# Side-chain changes in a minibinder against a DUF1652 domain-containing protein

The target was a DUF1652 domain-containing protein.

Target sequence: MNAQPRTDAWAANNAHSTVHYRLQAEAEPDSLCRVLNLFALQFLTPHSVQVSQQHDWLDIEVGIGGLSWHRAEVIAQKLRNLVCVGEVSLTNLQRVELAVV

Starting binder sequence: PDEEFERFAREEGVRLVRAIRRELEVDGRIFFRIGAGAFLAPDGRITLIFRGTASRPMSRREKEEANRLDLEVAREATEAAFEAARQ

In silico complex, binder last:
């Protein structure tokens, strides 16, 4: 997937750091919603989500702005505790500066 | 947002099987928009893309509404993708 430019008003309102989660979840209809519900319980609204299926797994990428690294790590551990979730990794990206196109 | 999803489908060689757009408003002013695209590759692989946009910072109550809508859209897009993959 090609990166989308971040030139909308929402991008301007979220000029702070973006945390990017990458995780694997069971390839079942409810898996994405279970992941997203965890963020919702933390009053976090992802600005981007992308899902790609690989055999029996979904590769899920979630971008969230305005989240401290410490809090992001706590949430990553909570994600790992979900039965439907396997590997979780995270990075700290300045999406405005990194979305070149 | 439908133009973005149609472009993605052409560039990646996948079929756009569902495009969803939803909005939230207060006092006639939209404060949150979400768009979702569900895609199916010729080999049956699923792709979903979600884009959420707030026009201003949201209150706690507004975040709760946006997150409820996010989950509704995610469920609809996911179901459409899995249904399409079965056919």
């Amino acid at each position: 997937m090609n990166a989308q430019p971040r030139t909308d008003a929402w991008a301007a309102n979220n000029a702070h750091s973006t945390v990017h989660y990458r995780l694997q979840a069971e390839a079942e209809p409810d898996s994405l919603c279970r992941v997203l519900n965890l963020f919702a319980l933390q009053f976090l609204t992802p600005h981007s989500v992308q899902v790609s299926q690989q055999h029996d797994w979904l590769d899920i990428e979630v971008g969230i702005g305005g989240l401290s690294w410490h809090r992001a790590e706590v949430i990553a551990q909570k994600l790992r505790n979900l039965v439907c979730v396997g590997e979780v990794s995270l990075t700290n990206l300045q999406r405005v500066e990194l979305a070149v196109v | 947002p439908d133009e973005e999803f149609e472009r993605f489908a052409r560039e990646e060689g996948v079929r756009l099987v569902r495009a969803i757009r939803r909005e939230l408003e207060v006092d006639g002013r939209i404060f949150f928009r979400i768009g979702a695209g569900a895609f199916l590759a010729p080999d049956g692989r699923i792709t979903l893309i979600f884009r959420g946009t707030a026009s201003r910072p949201m209150s706690r109550r507004e975040k709760e509404e946006a997150n409820r809508l996010d989950l509704e859209v995610a469920r609809e897009a996911t179901e459409a993708a899995f249904e399409a993959a079965r056919q």

All structures and binding outcomes described here were predicted by computation, and none was measured.

## The paired strand and its neighbouring helix

The first mutant combined G52P, in the binder's third strand, with L71Q, in its second helix, and was predicted to diminish binding sharply. G52 had formed a backbone hydrogen bond with target H47, while L71 lay against target C33, L36 and N37. Proline cannot donate a backbone hydrogen bond, and glutamine is more polar than leucine, so either might explain why the mutant could not be placed reliably. The starting design remained the reference.

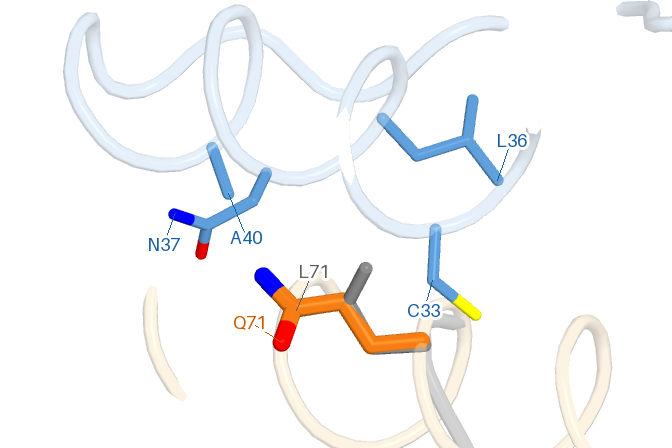
L71Q overlaid on the earlier pose beside target C33, L36, N37 and A40, with the old side chain gray, the new one orange and target residues blue. In every panel, a dashed line is a polar contact in that particular model; the text goes by what most predictions agree on, which may be fewer bonds.

G52M, together with R60T in the second helix, was expected to hurt. The binder adopted another pose, in which M52 met target A9, W69 and N92 instead of H47, and position 60 lost its contact with target F43. A bulkier residue at 52 may have disturbed the strand pairing, although the two effects could not be separated.

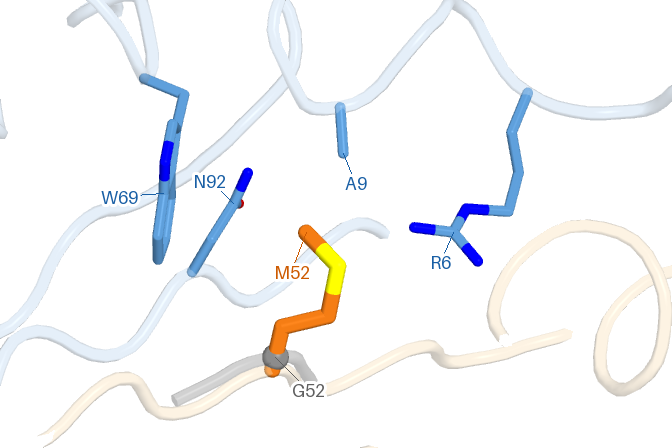
G52M near target A9, W69 and N92, with the old binder overlaid on the new pose.

Two changes in the third strand, R45M and T53V, were predicted to diminish binding greatly. R45 had hydrogen-bonded to the backbone of target Q53, which a methionine side chain cannot do, whereas T53 had no consistent partner. No dependable pose emerged, and the cause remained uncertain.

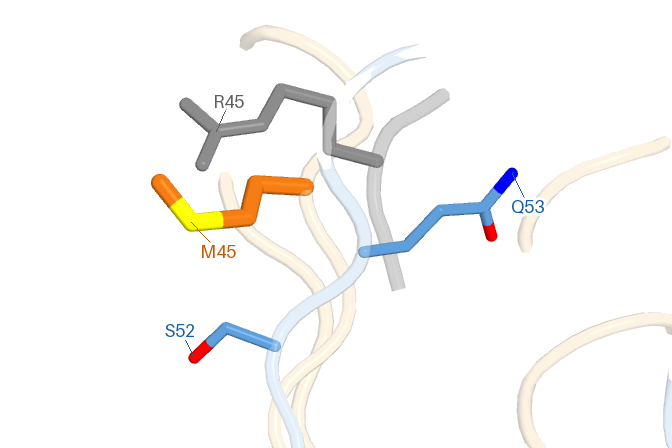
R45M beside target S52 and Q53.

## The target loop from F43 to P46

R60I, in the second helix, was predicted to boost binding. Both arginine and isoleucine rested against target F43, so the gain probably reflected the character of the contact: a compact, uncharged hydrocarbon can cover an aromatic ring with little loss of flexibility. This mutant became the reference.

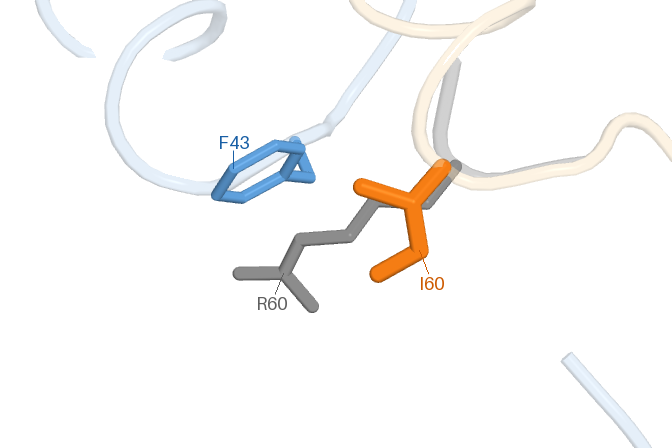
R60I beside target F43.

Adding P1M at the binder's amino terminus and D70Y in the second helix was expected to help greatly. Neither residue at position 1 engaged the target consistently. D70 had only grazed target P46, but Y70 lay across target T45, P46 and V49 and hydrogen-bonded to the P46 backbone. A ring bearing a hydroxyl seems well suited to this largely nonpolar patch, making D70Y the likelier contributor, though it was not tested alone. Both changes entered the reference.

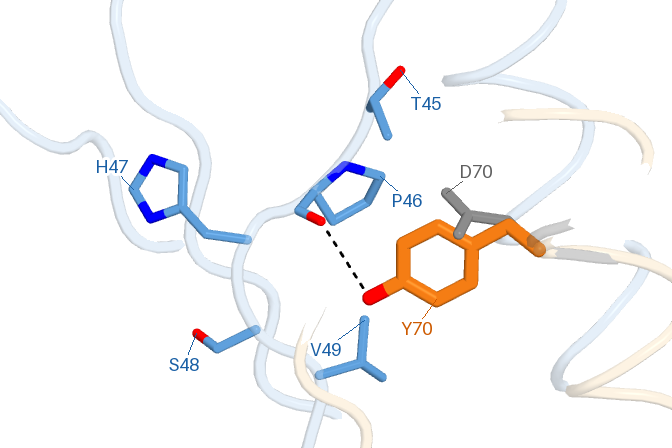
D70Y beside target T45, P46 and V49.

## The middle of the third strand

The strand change L48S was predicted to diminish binding severely. L48 had paired with target V51 through the backbone and also leaned against that valine. With serine, the binder had no reliable placement, suggesting that the pairing needed the support of a substantial hydrophobic side chain.

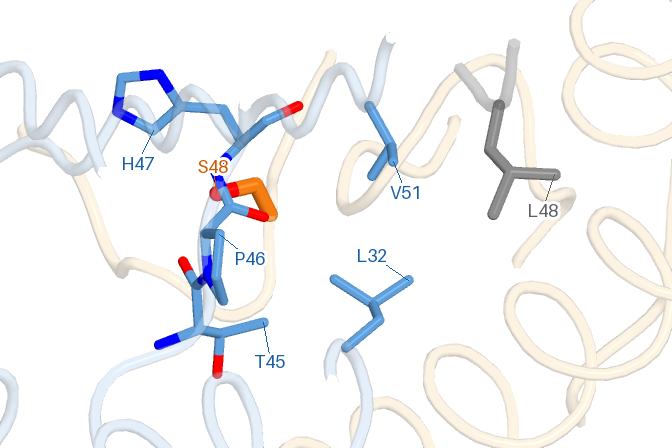
L48S overlaid on the earlier pose, with target L32, P46 and V51.

A mutant carrying L48Q and, late in the second helix, F82D was expected to hurt badly. In the reference, L48 met target V51 and F82 covered target A27, E28 and P29; the mutant's position was uncertain. Both changes replaced hydrophobic groups with polar ones, and aspartate might also have been repelled by target E28, but their shares of the loss were unknown.

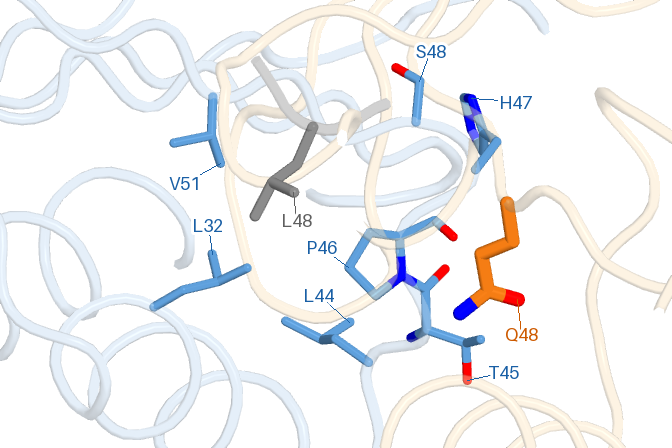
L48Q overlaid on the earlier pose, with target L32, P46 and V51.

One residue along the strand, I49N left predicted binding about the same. Isoleucine had rested on target Q50, whereas asparagine only brushed target V49 and Q50, and binder R51 lost its contact with target S48. These contacts appeared dispensable, but the change was not kept.

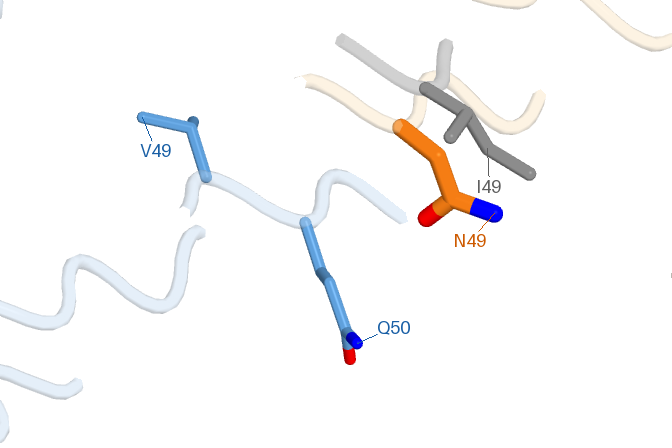
I49N beside target V49 and Q50.

## The helix face and the start of the strand

A66V, in the second helix, was expected neither to help nor to hurt. Valine turned a marginal contact with target T45 into a fuller one, while binder N67 ceased to press against that threonine. The gain and loss may have cancelled, and the reference stood.

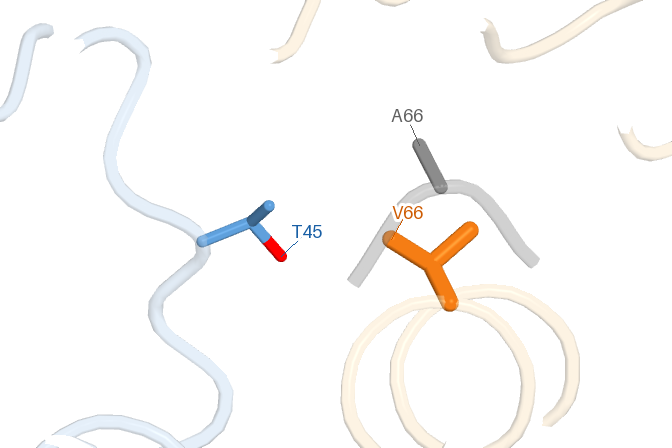
A66V beside target T45.

Two helical turns further on, A74M was predicted to diminish binding markedly. Methionine pressed against target L32, C33 and L36, which alanine had scarcely reached, but binder I46, N67 and F82 lost their packing with target Q53, T45 and A27, respectively. Although its chemistry suited the patch, the longer side chain probably wedged the surfaces apart.

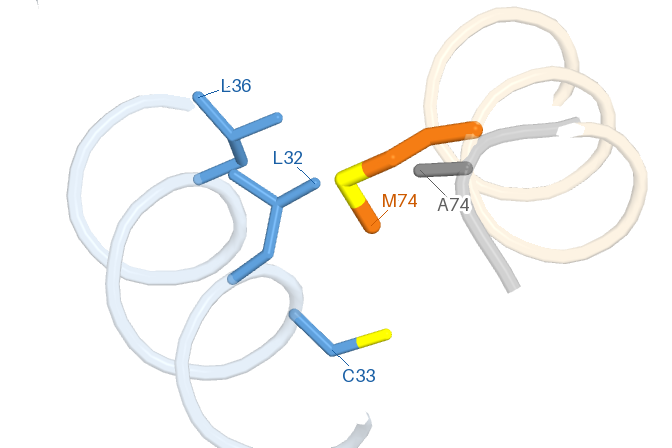
A74M beside target L32, C33 and L36.

With R45Q, early in the third strand, predicted binding was essentially unchanged. Arginine only skimmed target Q53 in the current reference. Glutamine sat against it and hydrogen-bonded to the backbone of target H55, while binder F82 lost target A27. The added bond brought no evident net benefit, and R45 was retained.

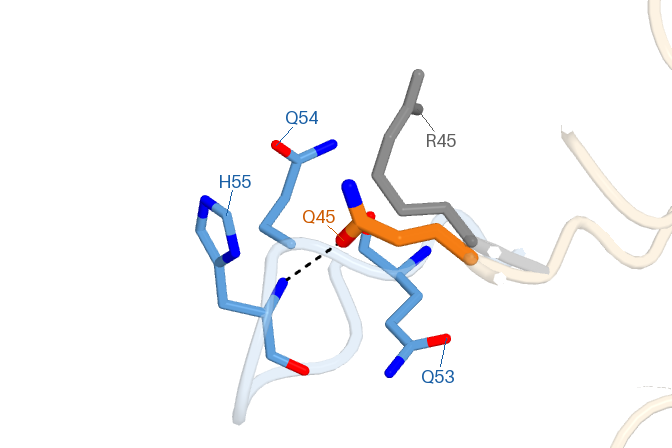
R45Q beside target Q53, Q54 and H55.

The helix change N67Y was expected to hurt considerably. Asparagine had fitted against target A40 and T45, hydrogen-bonding to T45 and the L44 backbone. Tyrosine touched target A40, F43, L44 and T45 and bonded to the F43 and L44 backbones, but not to T45. Binder I60 also lost target F43, and binder I46 lost a hydrogen bond to target Q53. As at position 74, extra bulk apparently gained local contacts at the expense of the wider fit.

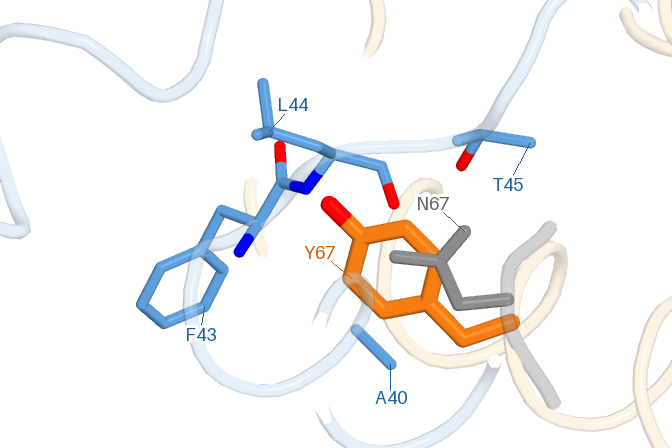
N67Y beside target A40, F43, L44 and T45.

## The sheet and the flanking helix positions

F32S, in the second strand, and R51G, in the third, were together predicted to diminish binding steeply. F32 had contacted target T45, and R51 target S48. Neither replacement kept a stable partner, and the binder took up a different pose. This mutant alone could not show which shortened side chain mattered.

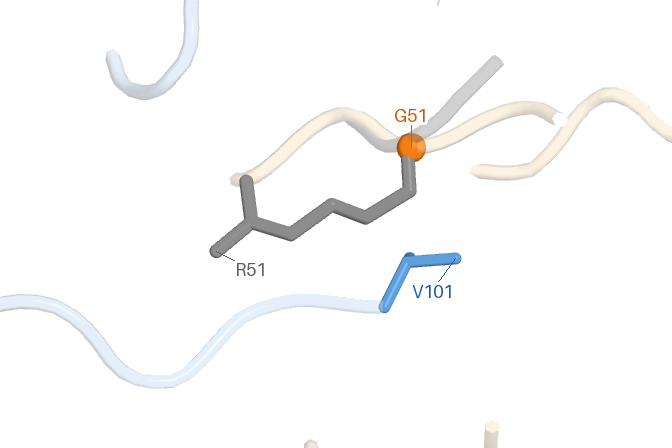
R51G near target V101, with the old binder overlaid on the new pose.

Pairing R51G with the helix change I60V made little difference to predicted binding. G51 lightly touched target H47 and S48, and valine preserved the hydrophobic contact with target F43. The reference was unchanged, but this tolerance of glycine pointed to F32S as the likelier source of the preceding loss.

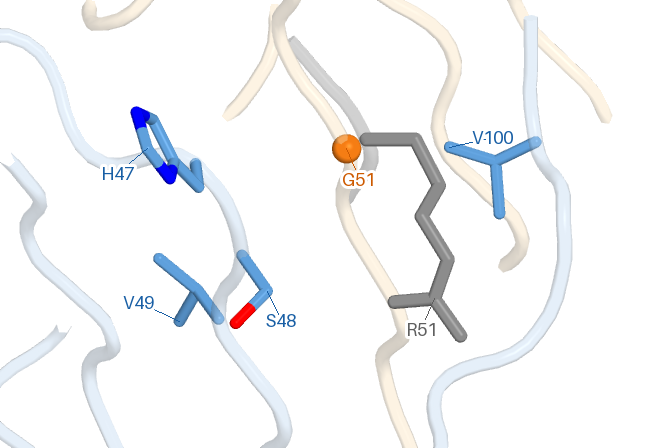
R51G beside target H47, S48 and V49.

The combination of R51V with T78R, in the second helix, was expected to hurt greatly. The binder relocated, with position 51 exchanging target S48 for L93, and position 78 exchanging target P29 for L98. A long, charged arginine may not have fitted where threonine met the proline, although valine at 51 could also have contributed.

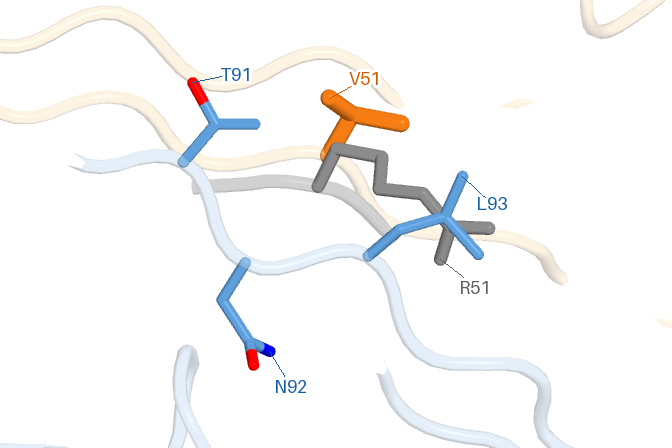
R51V near target T91, N92 and L93, with the old binder overlaid on the new pose.

On its own, the second-strand change F32H was predicted to diminish binding strongly. Histidine did not maintain the contact with target T45, and the pose shifted. Binder R45 gained target S52, but binder I46 lost a hydrogen bond to target Q53, and binder I49 and R51 parted from target Q50 and S48. Taken with the serine mutant, this suggested that position 32 needed hydrophobic bulk, which a polar ring could not supply.

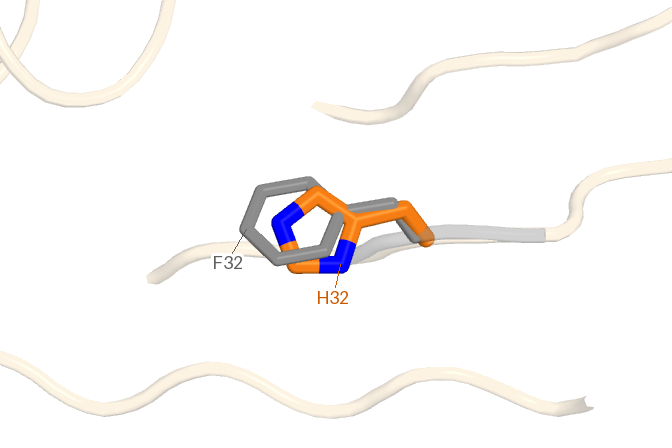
F32H, with the old binder overlaid on the new pose.

When I49N was joined by K63S in the second helix, no appreciable effect on binding was expected. N49 gave up target Q50 and only grazed target V49. Serine hydrogen-bonded to the backbone of target F43, where lysine had made glancing contacts with target F43 and T45. Since I49N alone had been neutral, the new bond seemed to add little, and neither change was adopted.

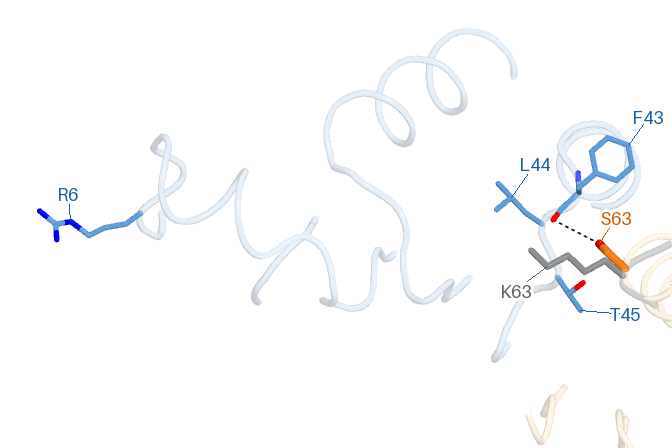
K63S beside target F43, L44 and T45.

The adjacent strand changes I49K and F50R were predicted to diminish binding drastically. I49 had touched target Q50, while F50 nestled against target L32 and V49 and paired with the V49 backbone. The mutant could not be positioned with confidence. Because position 49 had tolerated a polar residue, placing a charge in the hydrophobic site of F50 was the more plausible cause, though it was not isolated.

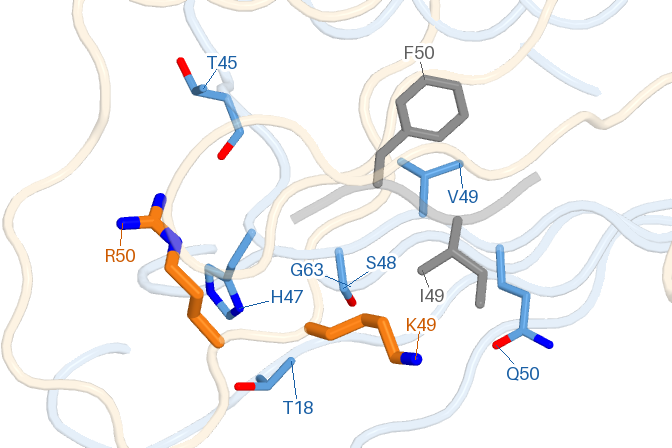
F50R and I49K overlaid on the earlier pose, with target H47, S48, V49 and Q50.

## The interface as a whole

The best design carried P1M, R60I and D70Y. Its interface was modelled with confidence, and the changes together were predicted to boost binding greatly over the starting design.

Final binder sequence: MDEEFERFAREEGVRLVRAIRRELEVDGRIFFRIGAGAFLAPDGRITLIFRGTASRPMSIREKEEANRLYLEVAREATEAAFEAARQ

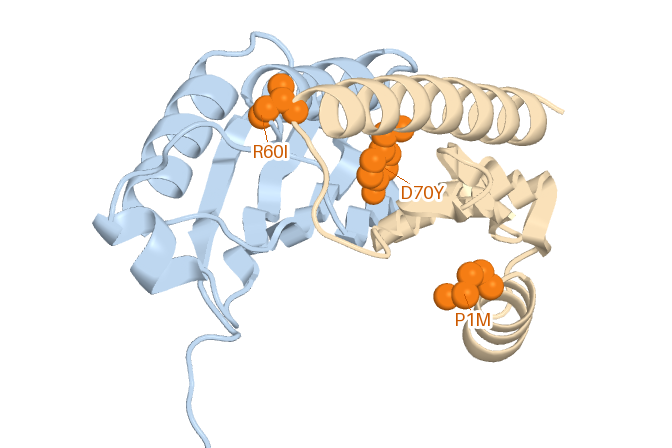
The final complex, with the target pale blue, the binder pale orange and side chains that differ from the start shown as orange spheres.

The predictions favoured a binder whose strand paired through I46, L48, F50 and G52 with the backbone of target Q53, V51, V49 and H47, supported by hydrophobic side chains at binder positions 32, 48 and probably 50. On the helix, they favoured a branched aliphatic residue at 60 against target F43, a compact hydrogen-bonding asparagine at 67 beside target L44 and T45, and most likely tyrosine at 70 over target T45, P46 and V49. Binder L71, T78 and F82 completed the interface, although they, like G52, were changed only in combination.

Binder positions 45, 49, 51, 63 and 66 each accepted a substitution with little predicted effect. The changes to avoid were polar or charged replacements at the hydrophobic anchors and large side chains at 67 or 74, where new local contacts came with losses elsewhere in the interface.